User: How does this 66-residue minibinder sit on its target, a dual specificity protein phosphatase from Batrachia?

Target: MEGRAVSSTALTREDQSPTDSEPTLGELEKLLQSRRSSLSHHVDEVWPNLFLGDLATANNRYTLWKMGITHVLNVAHGNRYCEGNSEFYGANITYHGVPAYDLPDFDMSKYFYSASNFIHQAISTSGAKLLVHCVVGISRSATLVLAYLMIHQQLSLTQAIQKVQENRWVSPNRGFLQQLLRLDGELRKSRDHLGHNSLQHDMEITQKIELTFKK

Starting design: MFSEEQLEKAERESRELIEKYRRENAESEGMGISDREIILAAVLEVARRHGIPFMVLMKLVERAMR

Here is the predicted structure of the unmutated complex.
Amino acid sequence: MEGRAVSSTALTREDQSPTDSEPTLGELEKLLQSRRSSLSHHVDEVWPNLFLGDLATANNRYTLWKMGITHVLNVAHGNRYCEGNSEFYGANITYHGVPAYDLPDFDMSKYFYSASNFIHQAISTSGAKLLVHCVVGISRSATLVLAYLMIHQQLSLTQAIQKVQENRWVSPNRGFLQQLLRLDGELRKSRDHLGHNSLQHDMEITQKIELTFKK
Amino acid sequence: MFSEEQLEKAERESRELIEKYRRENAESEGMGISDREIILAAVLEVARRHGIPFMVLMKLVERAMR
């Protein structure tokens, strides 16, 4: 039985609220195979001032200079051929590394909130542009961008995928999809428990403040 | 849009590049990249070179590898 088809430009006819019904893993995999973009570049802007890209982009400081990149989140930190670190980029680029592997049993979820905070702080800064990358720019980095859109922009997992797919094909591995689905359920339950009013908003603000100051 | 010949050439180049990346990855010490990443990287590179939509080429490669 075919599930609900979702258009990238009109996520729903009325509401982009994460109150949409919870998708199955199979529905998400089908959605990921549905493409709006006919060609993926090495790097794409997937949200205002937020770029998703591969290792070739990250290692090319000329490309980063041309793009005006000021922040880098490397989701393959310490992996083979991933030479990025604070020294590589220098003082003019703010660098953060996540030592993740594109394996279904790797626990990416432990980085969802810290990475989301870094992304939010970066792209909320005037004149800032953030590259989030891994080796291919399709799984590890995409997973953390999706988590950001869910946590800070209050998109459902389905909506976040559709939004990113407007500009770049992404395909988190099956384990990462399961972890994102768990996050989606947790965020949905939190909203339902507190309703869709100011209590949910206050709770999200408190959580963001705690993540920001926990260091 | 794309001829059968063009698609077959791109599919073959993708498989060749996948095998090249697999050999390079197997020869390395320490943490390598996953086979999934190797396949995606190879197909994406070939798709860009030929101007073929990534999903079209990816499906051809997946079918050829079965």
């Amino acid at each position: 039985m075919e599930g609900r088809a979702v258009s990238s430009t009109a996520l729903t006819r009325e509401d982009q609220s994460p109150t949409d019904s919870e998708p199955t893993l199979g529905e998400l995999e089908k959605l990921l195979q549905s493409r709006r973009s006919s060609l993926s570049h090495h790097v794409d802007e997937v949200w205002p001032n937020l770029f998703l890209g591969d290792l070739a982009t990250a290692n090319n400081r000329y490309t980063l200079w041309k793009m005006g990149i000021t922040h880098v989140l490397n989701v393959a930190h310490g992996n083979r051929y991933c030479e990025g670190n604070s020294e590589f980029y220098g003082a003019n680029i703010t660098y953060h590394g996540v030592p993740a592997y594109d394996l279904p049993d790797f626990d990416m979820s432990k980085y969802f909130y810290s990475a989301s905070n870094f992304i939010h702080q970066a792209i909320s800064t005037s004149g800032a542009k953030l590259l989030v990358h891994c080796v291919v720019g399709i799984s590890r980095s995409a997973t953390l961008v999706l988590a950001y859109l869910m946590i800070h922009q209050q998109l459902s997992l389905t909506q976040a995928i559709q939004k990113v797919q407007e500009n770049r094909w992404v395909s988190p591995n099956r384990g990462f999809l399961q972890q994102l689905l768990r996050l989606d359920g947790e965020l949905r339950k939190s909203r339902d428990h507190l309703g869709h009013n100011s209590l949910q908003h206050d709770m999200e603000i408190t959580q963001k403040i705690e993540l920001t100051f926990k260091k | 849009m794309f001829s059968e010949e063009q698609l077959e050439k791109a599919e073959r180049e993708s498989r060749e590049l996948i095998e090249k990346y697999r050999r390079e990855n197997a020869e390395s010490e320490g943490m390598g990249i996953s086979d999934r990443e190797i396949i995606l990287a190879a197909v994406l590179e070939v798709a860009r070179r030929h101007g073929i939509p990534f999903m079209v080429l990816m499906k051809l490669v997946e079918r050829a590898m079965r």

Advisor: Its second helix makes most of the contacts. Binder Arg36, Glu37 and Arg48 form salt bridges with target Asp102, Arg140 and Asp54, respectively, while binder Leu40, Phe54 and Met55 gather around target Trp169. All structures and outcomes here are computed, and none of these binders has been made or assayed.

User: What happens with glutamate in place of the binder's Met31, leucine in place of Arg36 and threonine in place of Arg48?

Advisor: The design ranks far lower, so the start remains the reference, the best design so far. No reliable pose emerges. Removing both arginines' salt bridges and hydrogen bonds is a plausible cause, though Met31's packing against target Tyr101 may also matter.

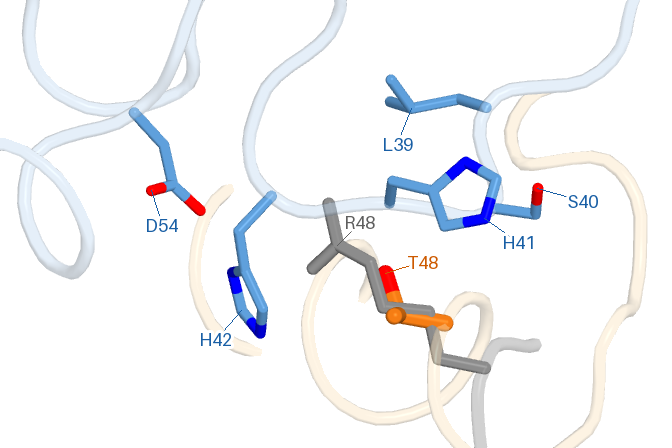
Threonine (orange) in place of Arg48 (gray), with target His41, His42 and Asp54 (blue). In every panel, a dashed line is a polar contact in that particular model; the text follows the consensus of the predictions, so the two can differ.

User: What about threonine in place of Ser34 and leucine in place of Ala41?

Advisor: The modelled interface improves, and both replacements carry forward. The old residues only graze the target, whereas Thr34 rests on target Leu103 and Leu41 on target Val135 and Val136. The added nonpolar contact probably outweighs the losses, which include binder Arg48's salt bridge.

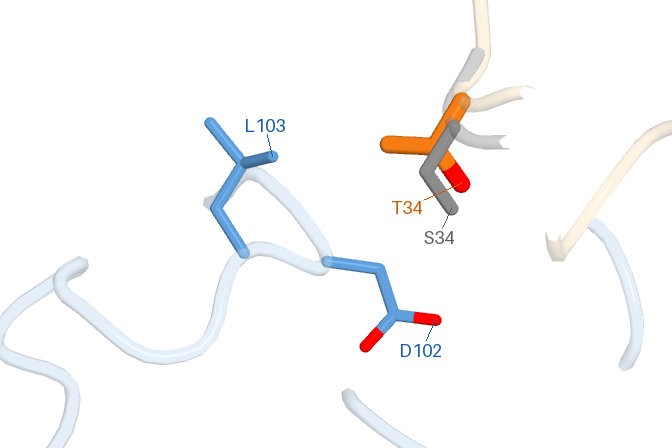
Threonine in place of Ser34, beside target Asp102 and Leu103.

User: And asparagine in place of Arg36, with tryptophan in place of Val56?

Advisor: The calculation disfavors the pair. Arg36 pairs with target Asp102 and hydrogen-bonds to target Ser171, but the shorter, neutral asparagine hardly reaches Asp102. Position 56 makes no lasting contact either way, so losing the arginine is the likelier cause.

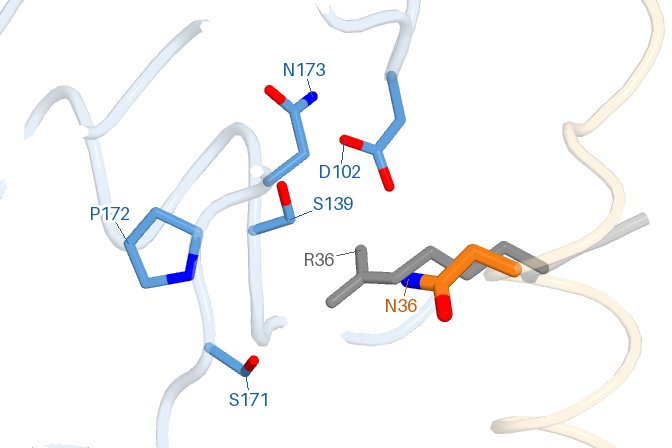
Asparagine in place of Arg36, near target Asp102, Ser171 and Asn173.

User: How about tyrosine in place of Asn25 and serine in place of Arg48?

Advisor: This design ranks higher and becomes the reference. Tyr25 lies against target Tyr81, which asparagine only brushes. Ser48 touches target His41 but lacks arginine's hydrogen bonds. Aromatic packing may compensate, although the pose also shifts and neither replacement is isolated.

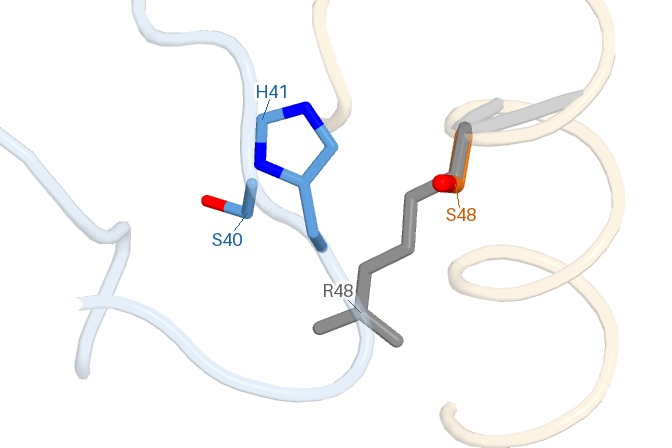
Serine in place of Arg48 near target Ser40 and His41, with the old binder laid onto the new pose.

User: What do alanine in place of Leu44 and proline in place of Met55 do?

Advisor: The modelled interface deteriorates sharply, and the binder cannot be placed with confidence. In the reference, Leu44 leans on target Ser40 and His41, and Met55 on the target's Arg36 and Trp169. Shorter side chains may remove support this pose needs.

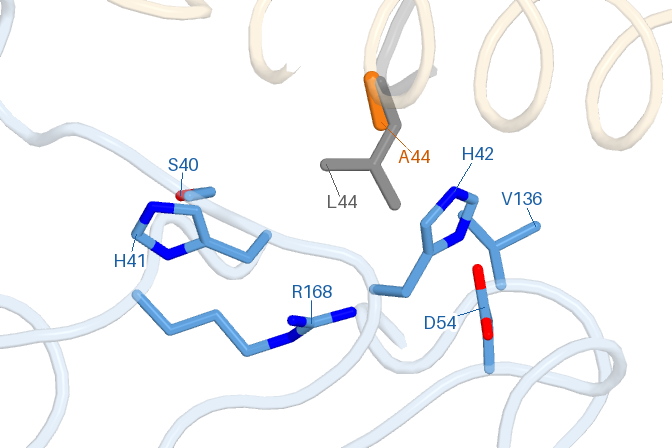
Alanine in place of Leu44, laid onto the earlier pose, near target Ser40 and His41.

User: And aspartate in place of Glu37, with arginine in place of both Ser48 and Lys59?

Advisor: That design ranks lower. Asp37 keeps the salt bridge to target Arg140, Arg48 hydrogen-bonds to the target backbone at Ser40 and His41, and Arg59 loses lysine's faint contacts. Arg48 also approaches the like-charged target Arg168, a possible cost, but the contacts give no clear explanation.

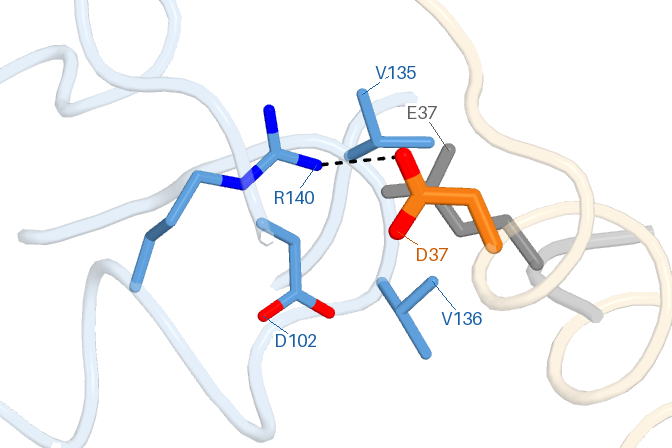
Aspartate in place of Glu37, among target Asp102, Val135, Val136 and Arg140.

User: What about arginine in place of Ser48, lysine in place of Gly51 and methionine in place of Phe54?

Advisor: Together they are expected to enhance affinity, and all three are kept. This time Arg48 forms a salt bridge with target Asp54. Lys51 settles against target Leu39, which glycine scarcely meets, and Met54 takes over phenylalanine's contact with target Trp169. Both the charge pairing and the extra packing could contribute.

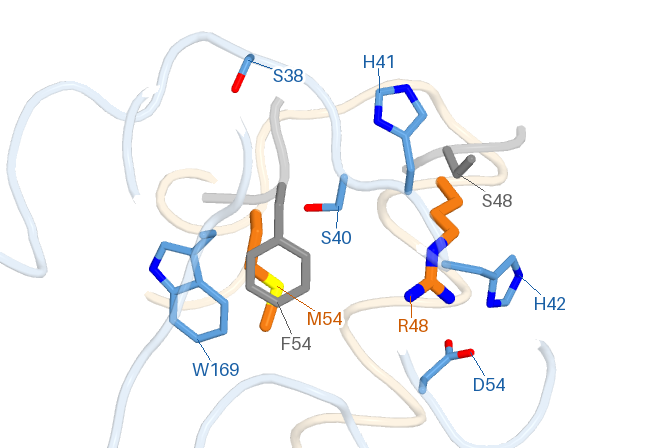
Arginine in place of Ser48 and methionine in place of Phe54, with target His42, Asp54 and Trp169.

User: How does tyrosine in place of both Ile33 and Leu41 fare, with leucine in place of Lys51?

Advisor: The calculation strongly disfavors this design. Position 33 keeps target Val135 but loses target Tyr81, Tyr41 only skims target Val135 and Val136, and Leu51 loosens from target Leu39. The valine patch seems to suit aliphatic side chains better than large rings with polar tips.

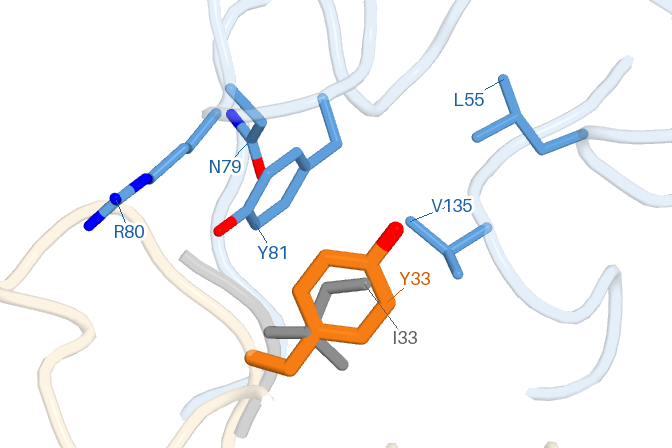
Tyrosine in place of Ile33, near target Asn79, Tyr81 and Val135.

User: And aspartate in place of Glu29, with glutamine in place of Glu37?

Advisor: These are expected to reduce affinity greatly. Gln37 still touches target Val136 but, being neutral, cannot keep the salt bridge to target Arg140. Position 29 has little contact before or after, which points to the missing charge at 37.

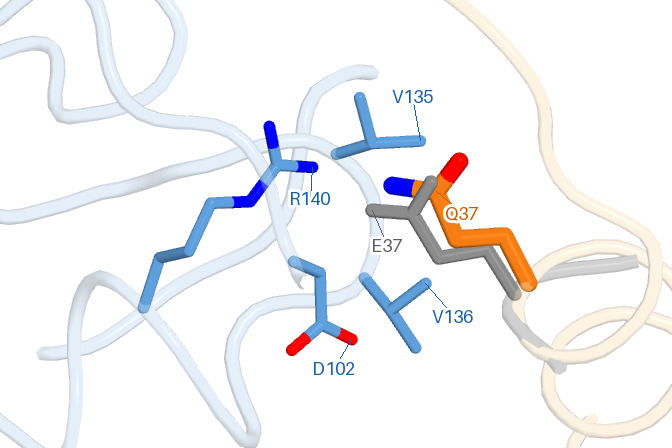
Glutamine in place of Glu37, with target Asp102, Val136 and Arg140.

User: What do alanine in place of Leu44 and proline in place of Met55 do to the current reference?

Advisor: Here the modelled interface improves, and both are adopted. Leu44 is only marginally in contact in this reference, so alanine, which makes no steady contact, probably sacrifices less than before. Pro55 preserves methionine's packing on target Gln33 and Trp169, binder Arg48 gains a hydrogen bond to target His42, and binder Pro53 meets target Leu39. The same replacements can have opposite effects in different surroundings.

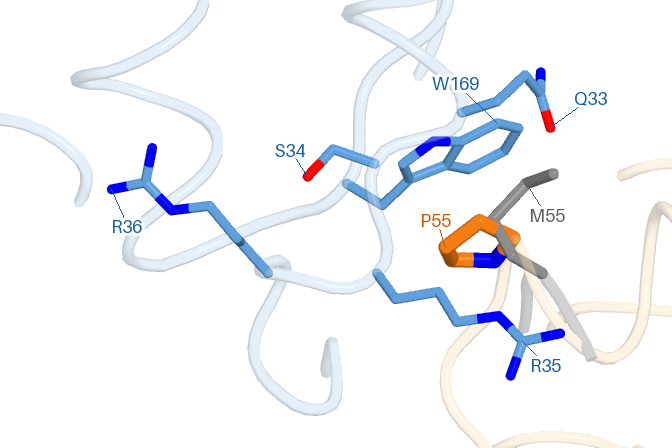
Proline in place of Met55, beside target Gln33 and Trp169.

User: What about alanine in place of both Arg48 and Pro55, with glycine in place of Lys51?

Advisor: The design ranks below the reference. Ala48 gives up target His41 and His42, and Ala55 retains target Trp169 but not Gln33. Position 51 merely brushes target Leu39 either way, so the trimming at 48 and 55 is more likely responsible.

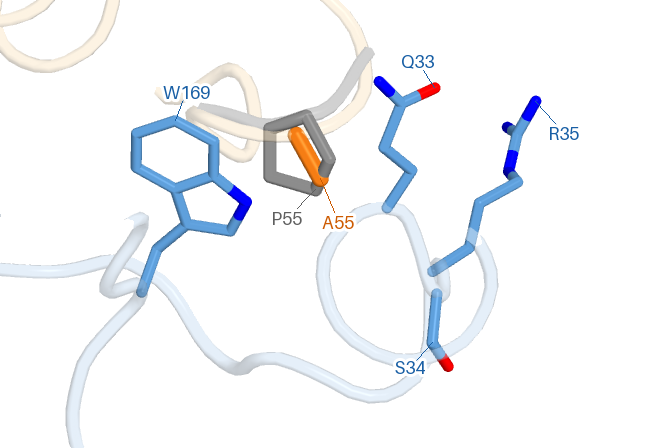
Alanine in place of Pro55, near target Gln33 and Trp169.

User: And aspartate in place of Glu37, with leucine in place of Met58?

Advisor: The ranking is essentially unchanged, and the reference stays. Asp37 still pairs with target Arg140, and Leu58 covers target Trp169 as methionine does. Each replacement conserves its position's chemistry, which may explain the tolerance.

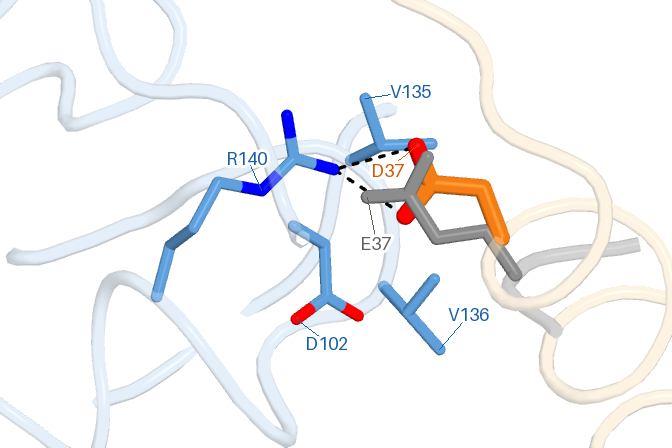
Aspartate in place of Glu37, with target Val135 and Arg140.

User: Suppose aspartate in place of Glu37 comes with arginine in place of Lys59?

Advisor: The calculation has no real preference, so neither is kept. The salt bridge to target Arg140 persists. Lys59 sits near the like-charged target Arg35, whereas Arg59 hydrogen-bonds to the backbone of target Gln33, without evident net benefit.

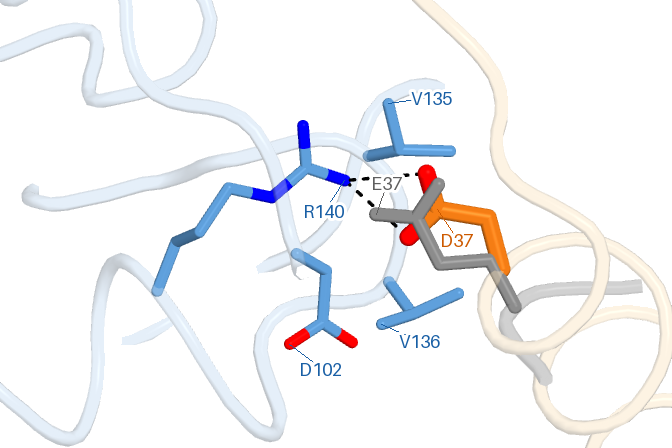
Aspartate in place of Glu37, near target Asp102 and Arg140.

User: What about glutamine in place of Glu27 and lysine in place of Arg48?

Advisor: The modelled interface deteriorates. Lys48 keeps a hydrogen bond to target His42 but loses target His41, and Gln27 drops a slight contact with target Arg80. Arginine's broad, flat end may fit the histidines better, though the charge lost at 27 could also count.

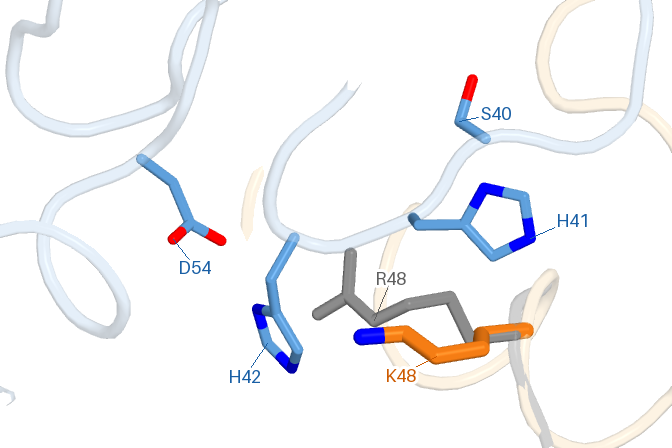
Lysine in place of Arg48, beside target His41 and His42.

User: And glutamate in place of Gln6, with aspartate in place of Glu37?

Advisor: This design ranks about level, leaving the reference as it is. Position 6 makes no lasting contact with the target. Asp37 shifts its packing from target Asp102 to Val135 while holding target Arg140, suggesting that charge matters more than length here.

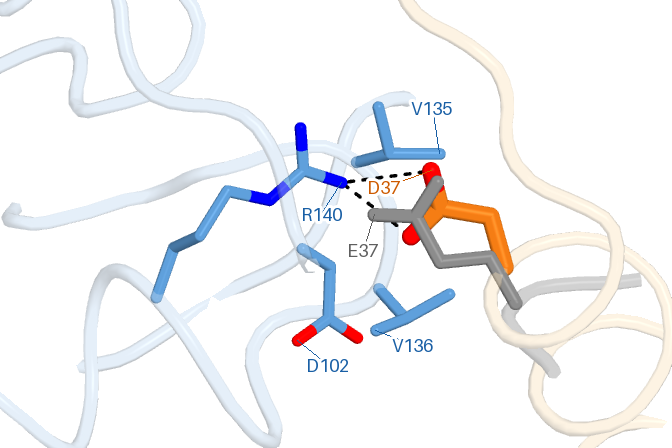
Aspartate in place of Glu37, with target Asp102, Val135 and Arg140.

User: How about leucine in place of Tyr25, tryptophan in place of Lys51 and tyrosine in place of Met54?

Advisor: This design ranks much lower. Yet Leu25 still meets target Tyr81, Trp51 lies against target Leu39, and Tyr54 touches target Ile138 as well as Trp169. The losses occur elsewhere: binder Leu40 leaves Ile138, binder Met58 leaves Trp169, and binder Arg48 loses its hydrogen bond to target His42. The larger rings may displace their neighbors.

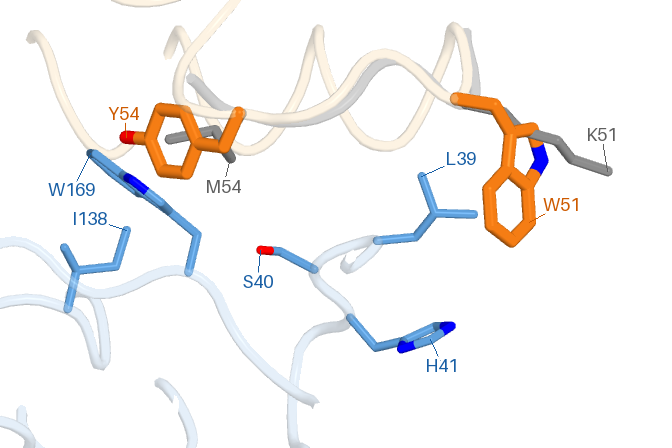
Tyrosine in place of Met54 and tryptophan in place of Lys51, with target Leu39, Ile138 and Trp169.

User: And asparagine in place of Arg36, glutamate in place of Arg48 and leucine in place of Pro55?

Advisor: The combination is expected to reduce affinity sharply. Asn36 loses target Asp102, Ser171 and Asn173, Glu48 touches target His41 without bonding to His42, and Leu55 keeps target Gln33 but not Trp169. Weakening three sites at once probably explains the size of the drop.

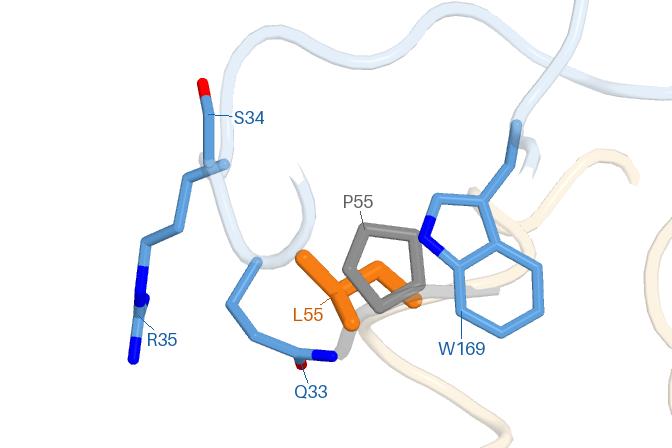
Leucine in place of Pro55, near target Gln33 and Trp169.

User: Which design is best overall?

Advisor: The current reference, which ranks far above the start: MFSEEQLEKAERESRELIEKYRREYAESEGMGITDREIILLAVAEVARRHKIPMPVLMKLVERAMR

It carries Tyr25, Thr34, Leu41, Ala44, Lys51, Met54 and Pro55, with Arg48 restored, and its interface is predicted with confidence.

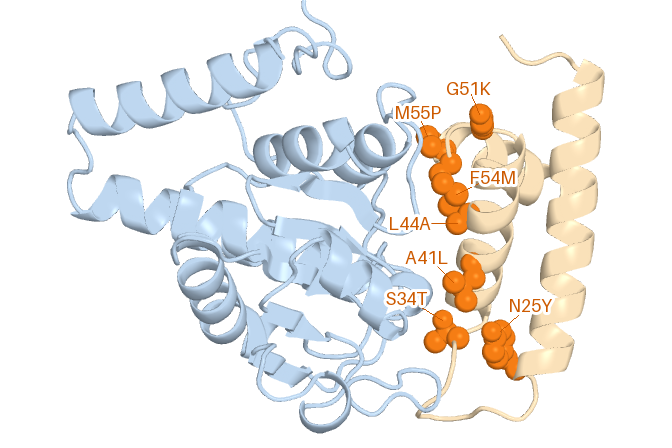
The final complex, with the target pale blue, the binder pale orange and side chains that differ from the start as orange spheres.

User: What does this target want from a binder?

Advisor: The predictions favor arginine at binder position 36, reaching target Asp102 and Ser171, next to either acidic residue at 37, facing target Arg140. Arginine at 48 suits target His41 and His42 in the final pose, although serine appears there in one improved design.

Around these polar contacts, they favor aliphatic side chains at binder positions 33, 40 and 41 against target Val135, Val136 and Ile138, and moderately sized nonpolar residues at 54, 55 and 58 around target Trp169. Binder Tyr25 and Ser28 hold target Tyr81.

The calculation disfavors designs that shorten binder Arg36, neutralize position 37, or bring bulky rings to 33 and 41 or to 51 and 54 together. These preferences are inferred from combined replacements, and as positions 44 and 55 show, they can depend on the rest of the binder.